# Designing a minibinder against a bacterial tRNA 2-thiouridine synthesizing protein B

The target is tRNA 2-thiouridine synthesizing protein B from *Vibrio cincinnatiensis*; the sequence shown may be one domain of it.

Target sequence: MLHIVKKLEQLTWLPRYLQGDDTLLLVEQAVYACKASSPYYRYLPSDCAIYALQEDLAARGWLEVCADQVQIINTAAFVKMTVSIGKSIGW

Starting binder, the first reference: SNSIEEKYSREFSFILFKYVIRYLKEVKRKGPSKEEIEEAVEVVREAIRYFERNGKKGFEYVLKEFSKEDIELMMDFLREFEKNQ

This is the structural model for those sequences.
């Protein structure tokens, strides 16, 4: 299942609802969790695929700060991912 | 349980179309190549396919929440390439 997270504070409780095969996409302000020194980085699950949206990172000047576990995708790849995963939730 | 899932499914529908519209505006602003236009059309088709698979209520939600200009932008991409097939 694909989970879209828009806000940093959602990371403090959302991981409790993730399954091991789930995918997490960080968008909007939540992309600030992608840097290893961020206070919210520790909430990112270690056993899920984690993505951050390129457009939101670029808008914040954060394209070059993502930790290795966070993959960057653009909107075109995001839309294709929604088809391949089959079920998506926006928090 | 279904009401919670329905709420987050509606939120996803809004996010999907919001980001597609933002993407199309950027593609148009840059003066896109033919390849970039073809990719943008595929993005729109995939987004519409999501709503066909997930029920027409999500699509009706999008039509109510987005401006006529935003909807026309999506339709412009679809019309341009279907004329050239």
């Amino acid at each position: 299942m694909l989970h879209i997270v828009k806000k940093l504070e959602q990371l403090t409780w959302l991981p409790r609802y993730l399954q091991g095969d789930d995918t997490l996409l960080l968008v909007e302000q939540a992309v600030y969790a992608c840097k290893a020194s961020s206070p919210y980085y520790r909430y990112l699950p270690s056993d899920c695929a984690i993505y951050a949206l390129q457009e939101d990172l670029a808008a914040r000047g954060w394209l070059e700060v993502c930790a290795d576990q966070v993959q960057i995708i653009n909107t075109a790849a995001f839309v294709k991912m929604t088809v391949s995963i089959g079920k998506s939730i926006g928090w | 349980s279904n009401s919670i899932e329905e709420k987050y499914s509606r939120e996803f529908s809004f996010i999907l179309f919001k980001y597609v519209i933002r993407y199309l505006k950027e593609v148009k602003r840059k003066g896109p190549s033919k390849e970039e236009i073809e990719e943008a059309v595929e993005v729109v088709r995939e987004a519409i396919r999501y709503f066909e698979r997930n029920g027409k209520k999500g699509f009706e939600y999008v039509l109510k929440e987005f401006s006529k200009e935003d909807i026309e932008l999506m339709m412009d991409f679809l019309r341009e390439f279907e004329k050239n097939q």

Every structure and every binding outcome described here was computed, not measured in a laboratory.

## F12H/Y19R

The first variant made two replacements on the binder's first helix, F12H and Y19R. It was predicted to bind far more weakly than the starting design, which stayed the reference. In that reference, F12 sat against target residues I4, F78, T82, S88 and I89, while Y19 lay against V27, E28, L53 and F78 and hydrogen-bonded to E28. The variant's placement could not be modelled with confidence, so its new contacts are unknown. Histidine is more polar than phenylalanine, which probably suits the greasy I4 and F78 less well, but the two replacements were not separated.

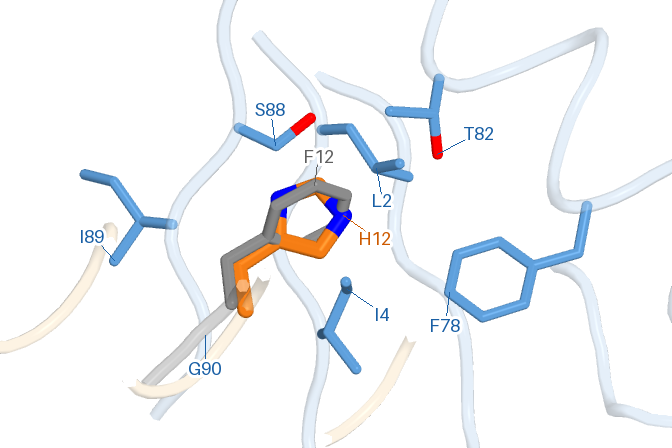
Close-up of F12H, with the old side chain in gray, the new one in orange and target residues L2, I4, F78, T82, S88, I89 and G90 in blue. Only one of the repeated predictions is pictured each time, with dashes for its possible hydrogen bonds; the text counts only contacts that most of the models share.

## E5D/E39Y/A47P

This variant combined E5D on the first helix with E39Y and A47P on the second. Predicted binding fell far below the reference, which was kept. E5 had formed a salt bridge with the target's K87, whereas E39 and A47 only brushed A76 and V79. Aspartate keeps the negative charge of glutamate on a shorter side chain. The likelier culprit is proline, which tends to disrupt helices, though no reliable pose was available to confirm it and the three replacements came together.

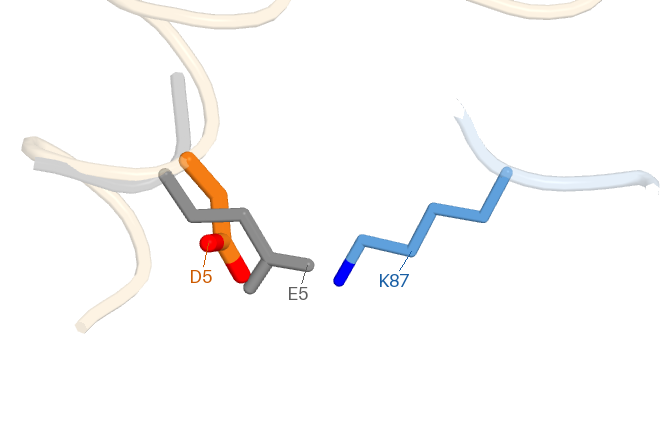
Close-up of E5D, with target residue K87.

## Y19F/E39R

Here Y19F removed a hydroxyl from the first helix, and E39R reversed a charge on the second. The variant scored below the reference, a plain loss rather than a collapse, and was not carried forward. F19 still lay against the target's V27, L53 and F78, but the hydrogen bond and packing to E28 were gone. R39 made no lasting contact, and the binder's E11 no longer packed against G90. Losing the polar partner for E28 may have contributed, but E39R could have done so too.

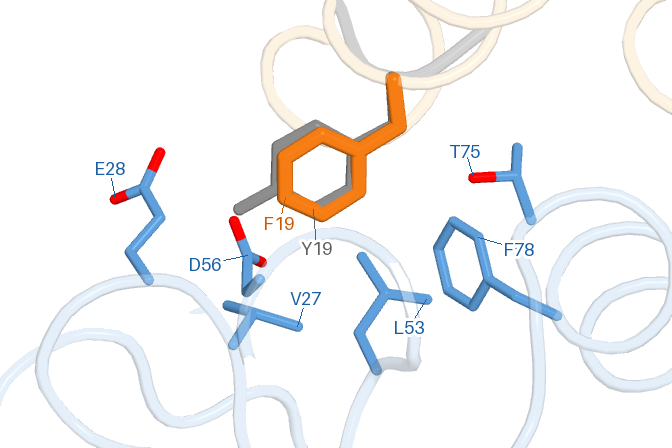
Close-up of Y19F, with target residues V27, E28, L53, D56, T75 and F78.

## F12E/K18D

Both replacements in this variant, F12E and K18D, put an acid on the first helix. Binding was predicted to weaken drastically, and the reference did not change. F12 had filled the space beside the target's I4, F78, T82, S88 and I89, and K18 had paired with E28. The model offered no dependable pose for the variant. On charge alone, glutamate is a poor match for a largely hydrophobic surface, and an aspartate would be expected to repel E28 rather than pair with it.

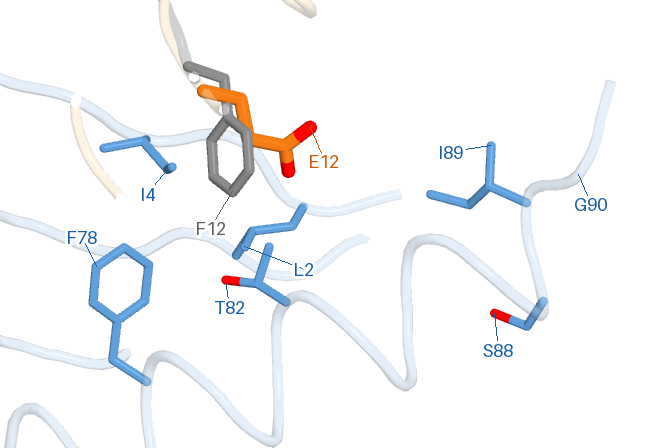
Close-up of F12E, with target residues L2, I4, F78, T82, S88, I89 and G90.

## E11N/E46L

E11N swapped an acid for a neutral amide on the first helix, and E46L swapped one for a hydrophobic side chain on the second. This variant was predicted to strengthen binding and became the new reference. N11 gave up the salt bridge with the target's K6 but hydrogen-bonded to the backbone of G90 and W91. L46 kept the contact with V83 and added one with K80. Elsewhere, the binder's E39 now paired with K80 and packed on A76, as did Y23. Removing the acid at 46 may have left K80 freer to pair with E39, though the gain cannot be divided between the two replacements.

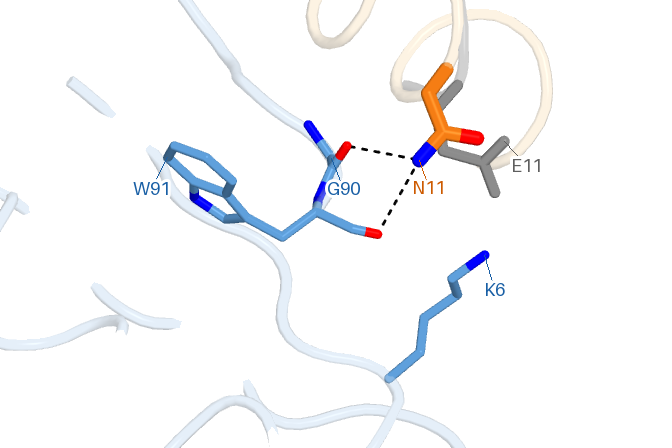
Close-up of E11N, with target residues K6, G90 and W91.

## L16N/E39K/L46F

This variant carried L16N on the first helix and E39K and L46F on the second. It scored far below the reference, which was retained. Before the change, L16 packed against the target's F78, E39 bridged to K80, and L46 touched K80 and V83. No convincing pose emerged afterwards. Two mismatches stand out as plausible causes: a polar asparagine beside F78, and a lysine facing another lysine at K80. The result does not say which mattered more, or whether L46F hurt at all.

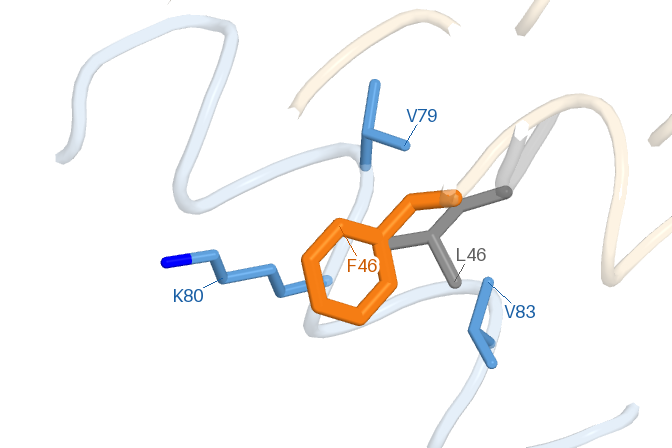
Close-up of L46F, with target residues V79, K80 and V83.

## S9T/Y19F

S9T and Y19F, both on the first helix, were tested next. Predicted binding was essentially unchanged, so the reference stood. Position 9 grazed the target's S88 before and after. F19 kept all of the tyrosine's packing, against V27, E28, L53 and F78, and lost only the hydrogen bond to E28. That suggests the tyrosine's hydroxyl contributed little here, and that the packing of the ring mattered more.

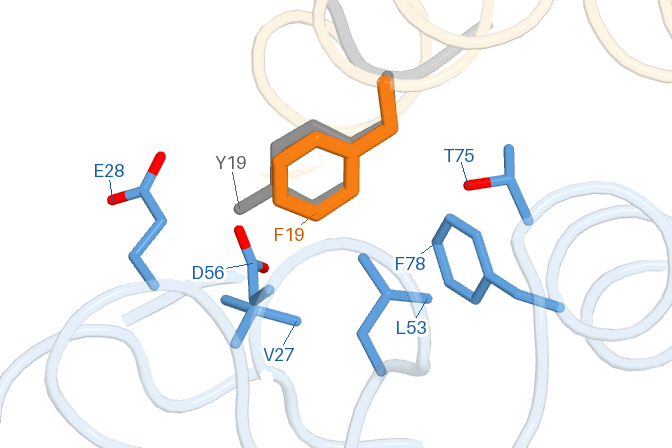
Close-up of Y19F, with target residues V27, E28, L53, D56, T75 and F78.

## K18M/Y23E

This variant replaced a lysine with methionine, K18M, and an aromatic residue with an acid, Y23E. The computed outcome was a large loss, and the reference remained in place. K18 had held a salt bridge with the target's E28, and Y23 had packed on T75 and A76, farther along the same helix. The new arrangement could not be placed with confidence. Methionine cannot replace the lost charge pairing, and glutamate lacks tyrosine's aromatic surface. Either could be involved.

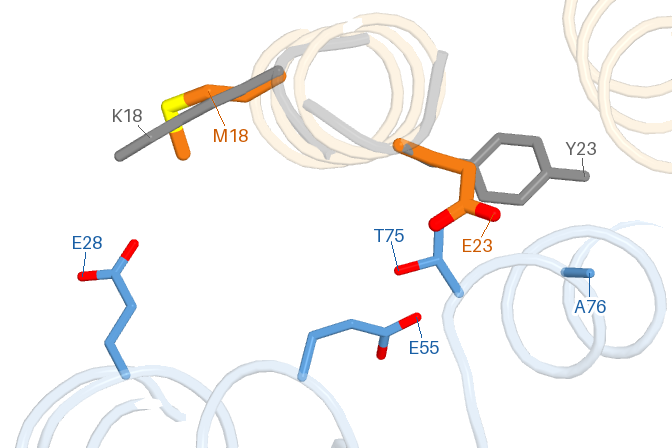
Close-up of Y23E and K18M, with target residues E28, E55, T75 and A76.

## N11L/F12Y/R49I

N11L and F12Y changed neighbors on the first helix, and R49I altered the second. The variant was predicted to bind much more weakly, so it was dropped. Y12 kept every target contact of F12, yet L11 lost the hydrogen bonds to the backbone of G90 and W91 and its hold on G90. The binder's I15 also came away from I4 and K6, and K18 ended up near K6, a like charge. Leucine cannot make asparagine's side-chain hydrogen bonds, a likely part of the loss, though the drop belongs to all three replacements together.

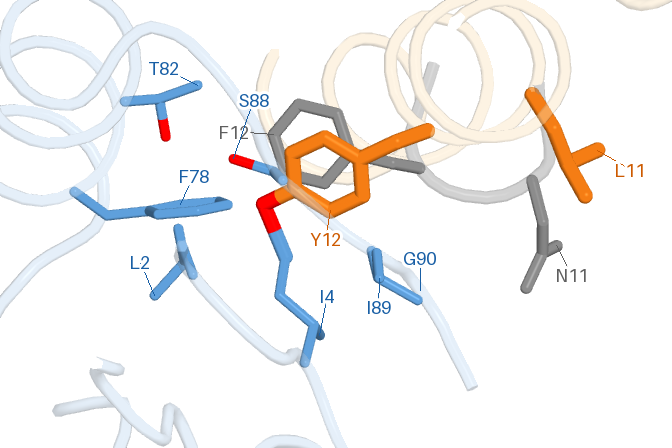
Close-up of F12Y and N11L, with target residues L2, I4, F78, T82, S88, I89 and G90.

## Y23L/L46S

Y23L took an aromatic ring off the first helix, and L46S put a small polar residue on the second. Predicted binding dropped steeply, leaving the reference as it was. L23 still touched the target's T75 but not A76, while S46 only skimmed V79, K80 and V83. The binder's Y19 shifted its hydrogen bond from E28 to D56, and E39 lost its salt bridge with K80. Smaller side chains at both positions probably gave up packing, but the share of each is unknown.

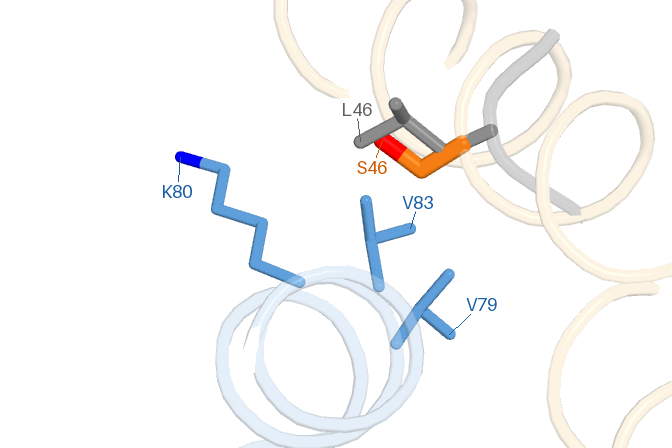
Close-up of L46S, with target residues V79, K80 and V83.

## N11L/F12I/Y50Q

This variant joined N11L and F12I on the first helix to Y50Q on the second. It scored below the reference, a clear but not extreme loss, and was set aside. I12 reached only S88 and I89, losing I4, F78 and T82, as might be expected when a branched aliphatic replaces a larger ring. L11 kept its packing on G90 without the backbone hydrogen bonds. Q50 did gain a hydrogen bond to the backbone of T82, which was not enough to offset the other changes.

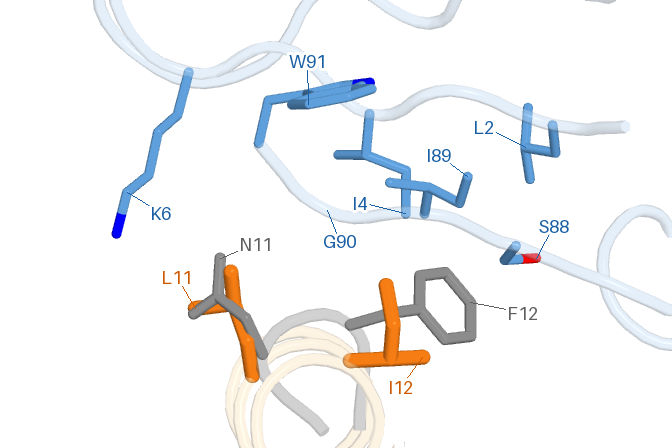
Close-up of F12I and N11L, with target residues L2, I4, K6, S88, I89, G90 and W91.

## E5Y/Y8L

E5Y placed an aromatic residue near the start of the first helix, and Y8L removed one a turn later. The pair was predicted to improve binding and became the new reference. Y5 exchanged the salt bridge with the target's K87 for packing on I89. L8 kept its contacts with I89 and W91, and the hydrogen bond between its backbone and that of G90 persisted. More hydrophobic surface beside I89 may help, but the contacts alone do not fully explain the gain.

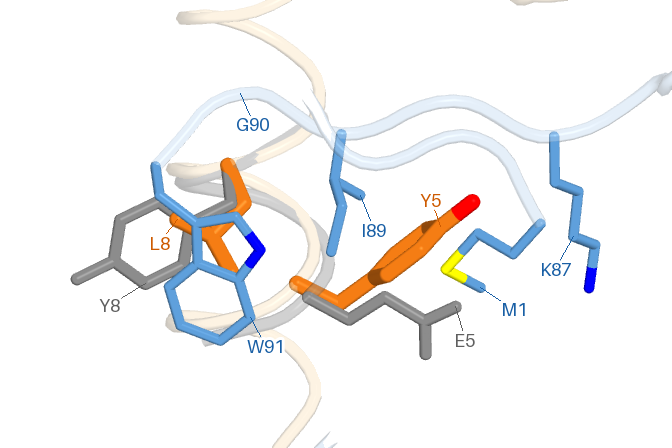
Close-up of Y8L and E5Y, with target residues M1, K87, I89, G90 and W91.

## S9L/S13A/Y19K

Three first-helix replacements came together here: S9L, S13A and Y19K. The variant scored above the reference and took its place. K19 formed salt bridges with the target's E28 and D56 while lying against E28, L53 and F78, so a positive charge between two acids is the most visible candidate for the improvement. L9 still only grazed S88 and I89, and position 13 touched nothing steadily. There were small costs: N11 lost its hydrogen bond to the backbone of W91, and I15 its contact with K6.

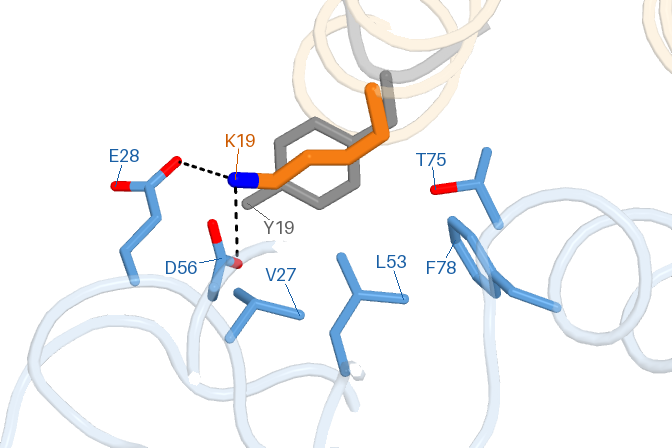
Close-up of Y19K, with target residues V27, E28, L53, D56, T75 and F78.

## K19G/V20F/R22K

This variant changed three nearby first-helix positions with K19G, V20F and R22K. Its predicted binding was far weaker, and the reference was kept. K19 had bridged to the target's E28 and D56, and R22 had paired with D56 and packed on E55; V20 had only skimmed T75 and V79. Glycine offers no side chain to meet those acids and also loosens helices, a reasonable explanation in part. The pose was too uncertain to show what V20F or R22K did.

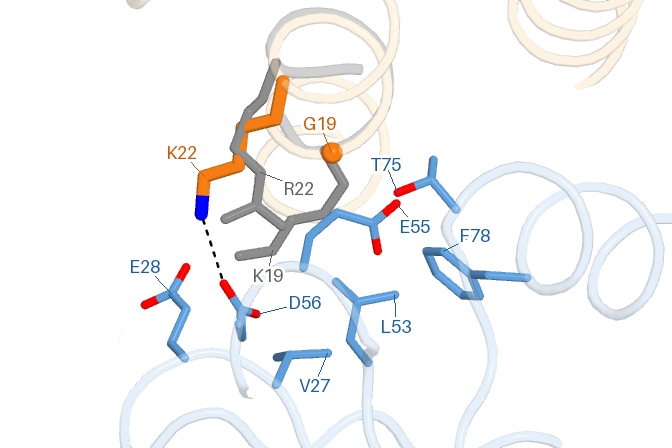
Close-up of K19G and R22K, with target residues V27, E28, L53, E55, D56, T75 and F78.

## Y23L/E39V

Y23L on the first helix was paired with E39V on the second. The variant was predicted to lose a great deal of binding, and the reference did not move. Y23 had packed on the target's T75, while E39 had touched A76 and bridged to K80. Valine cannot form that salt bridge, and leucine lacks the tyrosine's ring. With no trustworthy pose, the damage cannot be assigned to either.

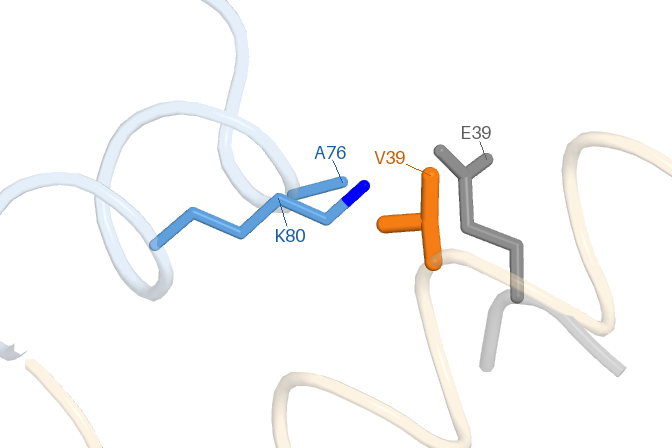
Close-up of E39V, with the variant laid onto the earlier design's pose and target residues A76 and K80 shown.

## K18S/E39R/L46M

K18S, E39R and L46M altered one position on the first helix and two on the second. The computed result was about level with the reference, which was retained. Salt bridges from K18 to the target's E28 and from E39 to K80 both disappeared, and K19 no longer packed on E28. M46 moved from V83 to V79 and K80, remaining a hydrophobic contact. The two lost charge pairs therefore seem dispensable in this setting, perhaps because the new methionine contacts compensated.

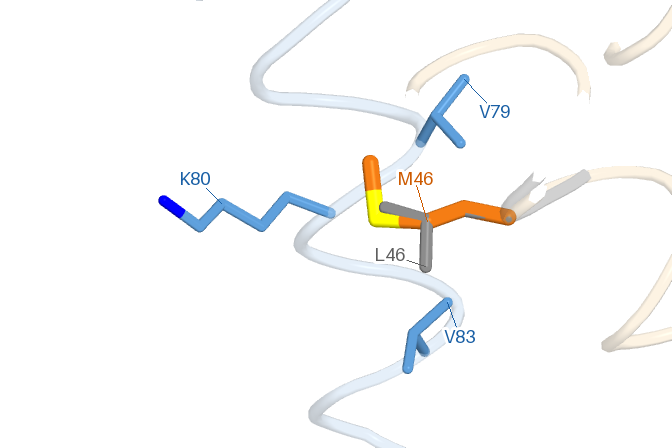
Close-up of L46M, with target residues V79, K80 and V83.

## E39W/Y50T

Two second-helix replacements, E39W and Y50T, made up this variant. It fell far below the reference in predicted binding and was not adopted. W39 still packed on the target's K80 but lost the salt bridge and the contact with A76. Y50 had packed on G86 and hydrogen-bonded to its backbone; T50 reached nothing steadily, plausibly because threonine is much smaller. The binder's F12 also lost contact with F78, so the disturbance extended to the first helix.

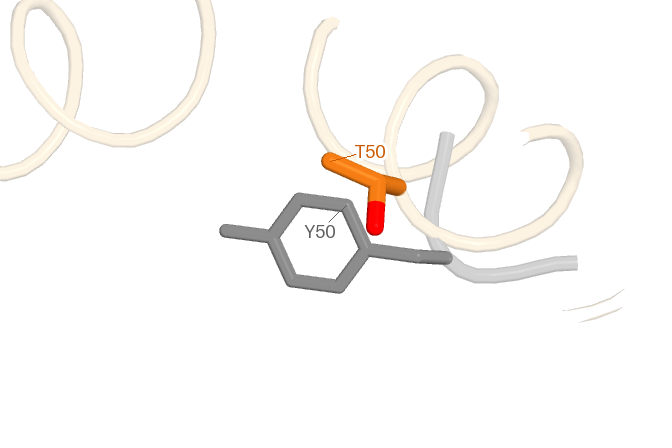
Close-up of Y50T, with the old binder laid onto the new pose; no target residue is close enough to be drawn.

## V20I/S33T

V20I enlarged a first-helix side chain slightly, and S33T did the same in a loop. Predicted binding stayed about where it was, so the reference was unchanged. I20 packed on the target's V79, which V20 had only skimmed, while position 33 had no steady target contact in either version. One extra hydrophobic contact at this spot seems to have been worth little.

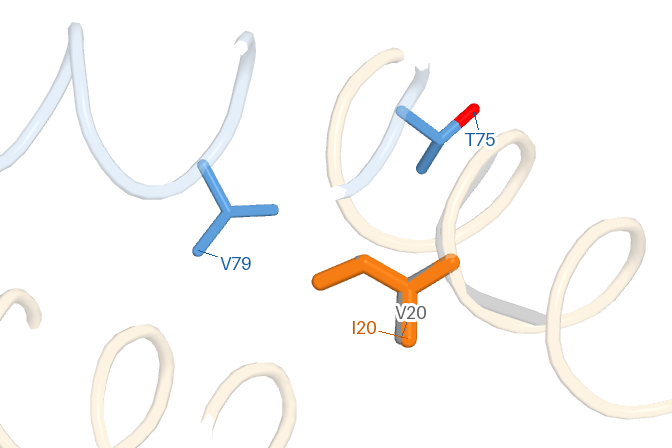
Close-up of V20I, with target residues T75 and V79.

## L8F/Y23Q/V43F

This variant placed L8F and Y23Q on the first helix and V43F on the second. Binding was predicted to weaken severely, and the reference stayed. L8 had packed on the target's I89 and W91, Y23 on T75, and V43 on A76 and V79. Confidence in the new pose was too low to read its contacts. Bulkier rings at 8 and 43 may not have fitted, and glutamine is a polar substitute for tyrosine, but nothing here isolates one cause.

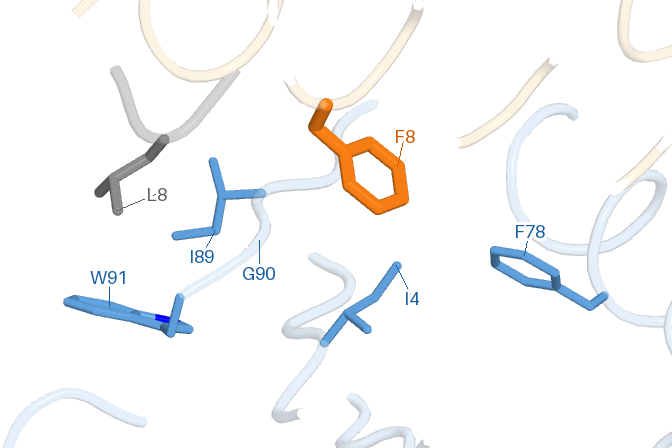
Close-up of L8F, with the variant laid onto the earlier design's pose and target residues I4, F78, I89, G90 and W91 shown.

## The final design

The best design overall was the reference established by S9L/S13A/Y19K, which also carried E11N/E46L and E5Y/Y8L. It was predicted to bind far more strongly than the starting design, with a confidently modelled interface.

Final binder sequence: SNSIYEKLLRNFAFILFKKVIRYLKEVKRKGPSKEEIEEAVEVVRLAIRYFERNGKKGFEYVLKEFSKEDIELMMDFLREFEKNQ

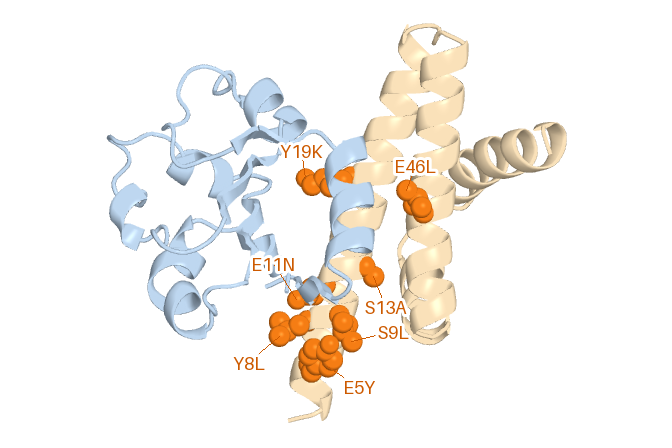
The whole final complex, with the target in pale blue, the binder in pale orange and side chains that differ from the start as orange spheres.

## What this target wants from a binder

The predictions favor a first helix with a hydrophobic face. F12 is its center, against the target's I4, F78, T82, S88 and I89. Histidine, glutamate, tyrosine and isoleucine all appeared there in weaker variants, always with other replacements, so phenylalanine is the safest choice rather than a proven requirement. L16 beside F78, and Y5 and L8 near I89, extend that face. At position 11, asparagine suits the exposed backbone of G90; both variants with leucine there scored lower.

Farther along, the target's E28, E55 and D56 favor basic side chains. K19 and R22 serve them in the final design, while K18 appears helpful but replaceable, since a variant with serine there held level. An acid facing E28 is best avoided. Y23 is worth keeping: leucine, glutamate and glutamine each coincided with a large predicted loss, though never alone.

The second helix needs modest hydrophobic residues at 43 and 46, near A76, V79 and V83; leucine and methionine both look acceptable at 46. Y50 is a useful partner for G86. E39 can pair with K80, but that bridge is not essential. Proline within this helix and glycine within the first are sensible things to avoid, although neither was tested by itself.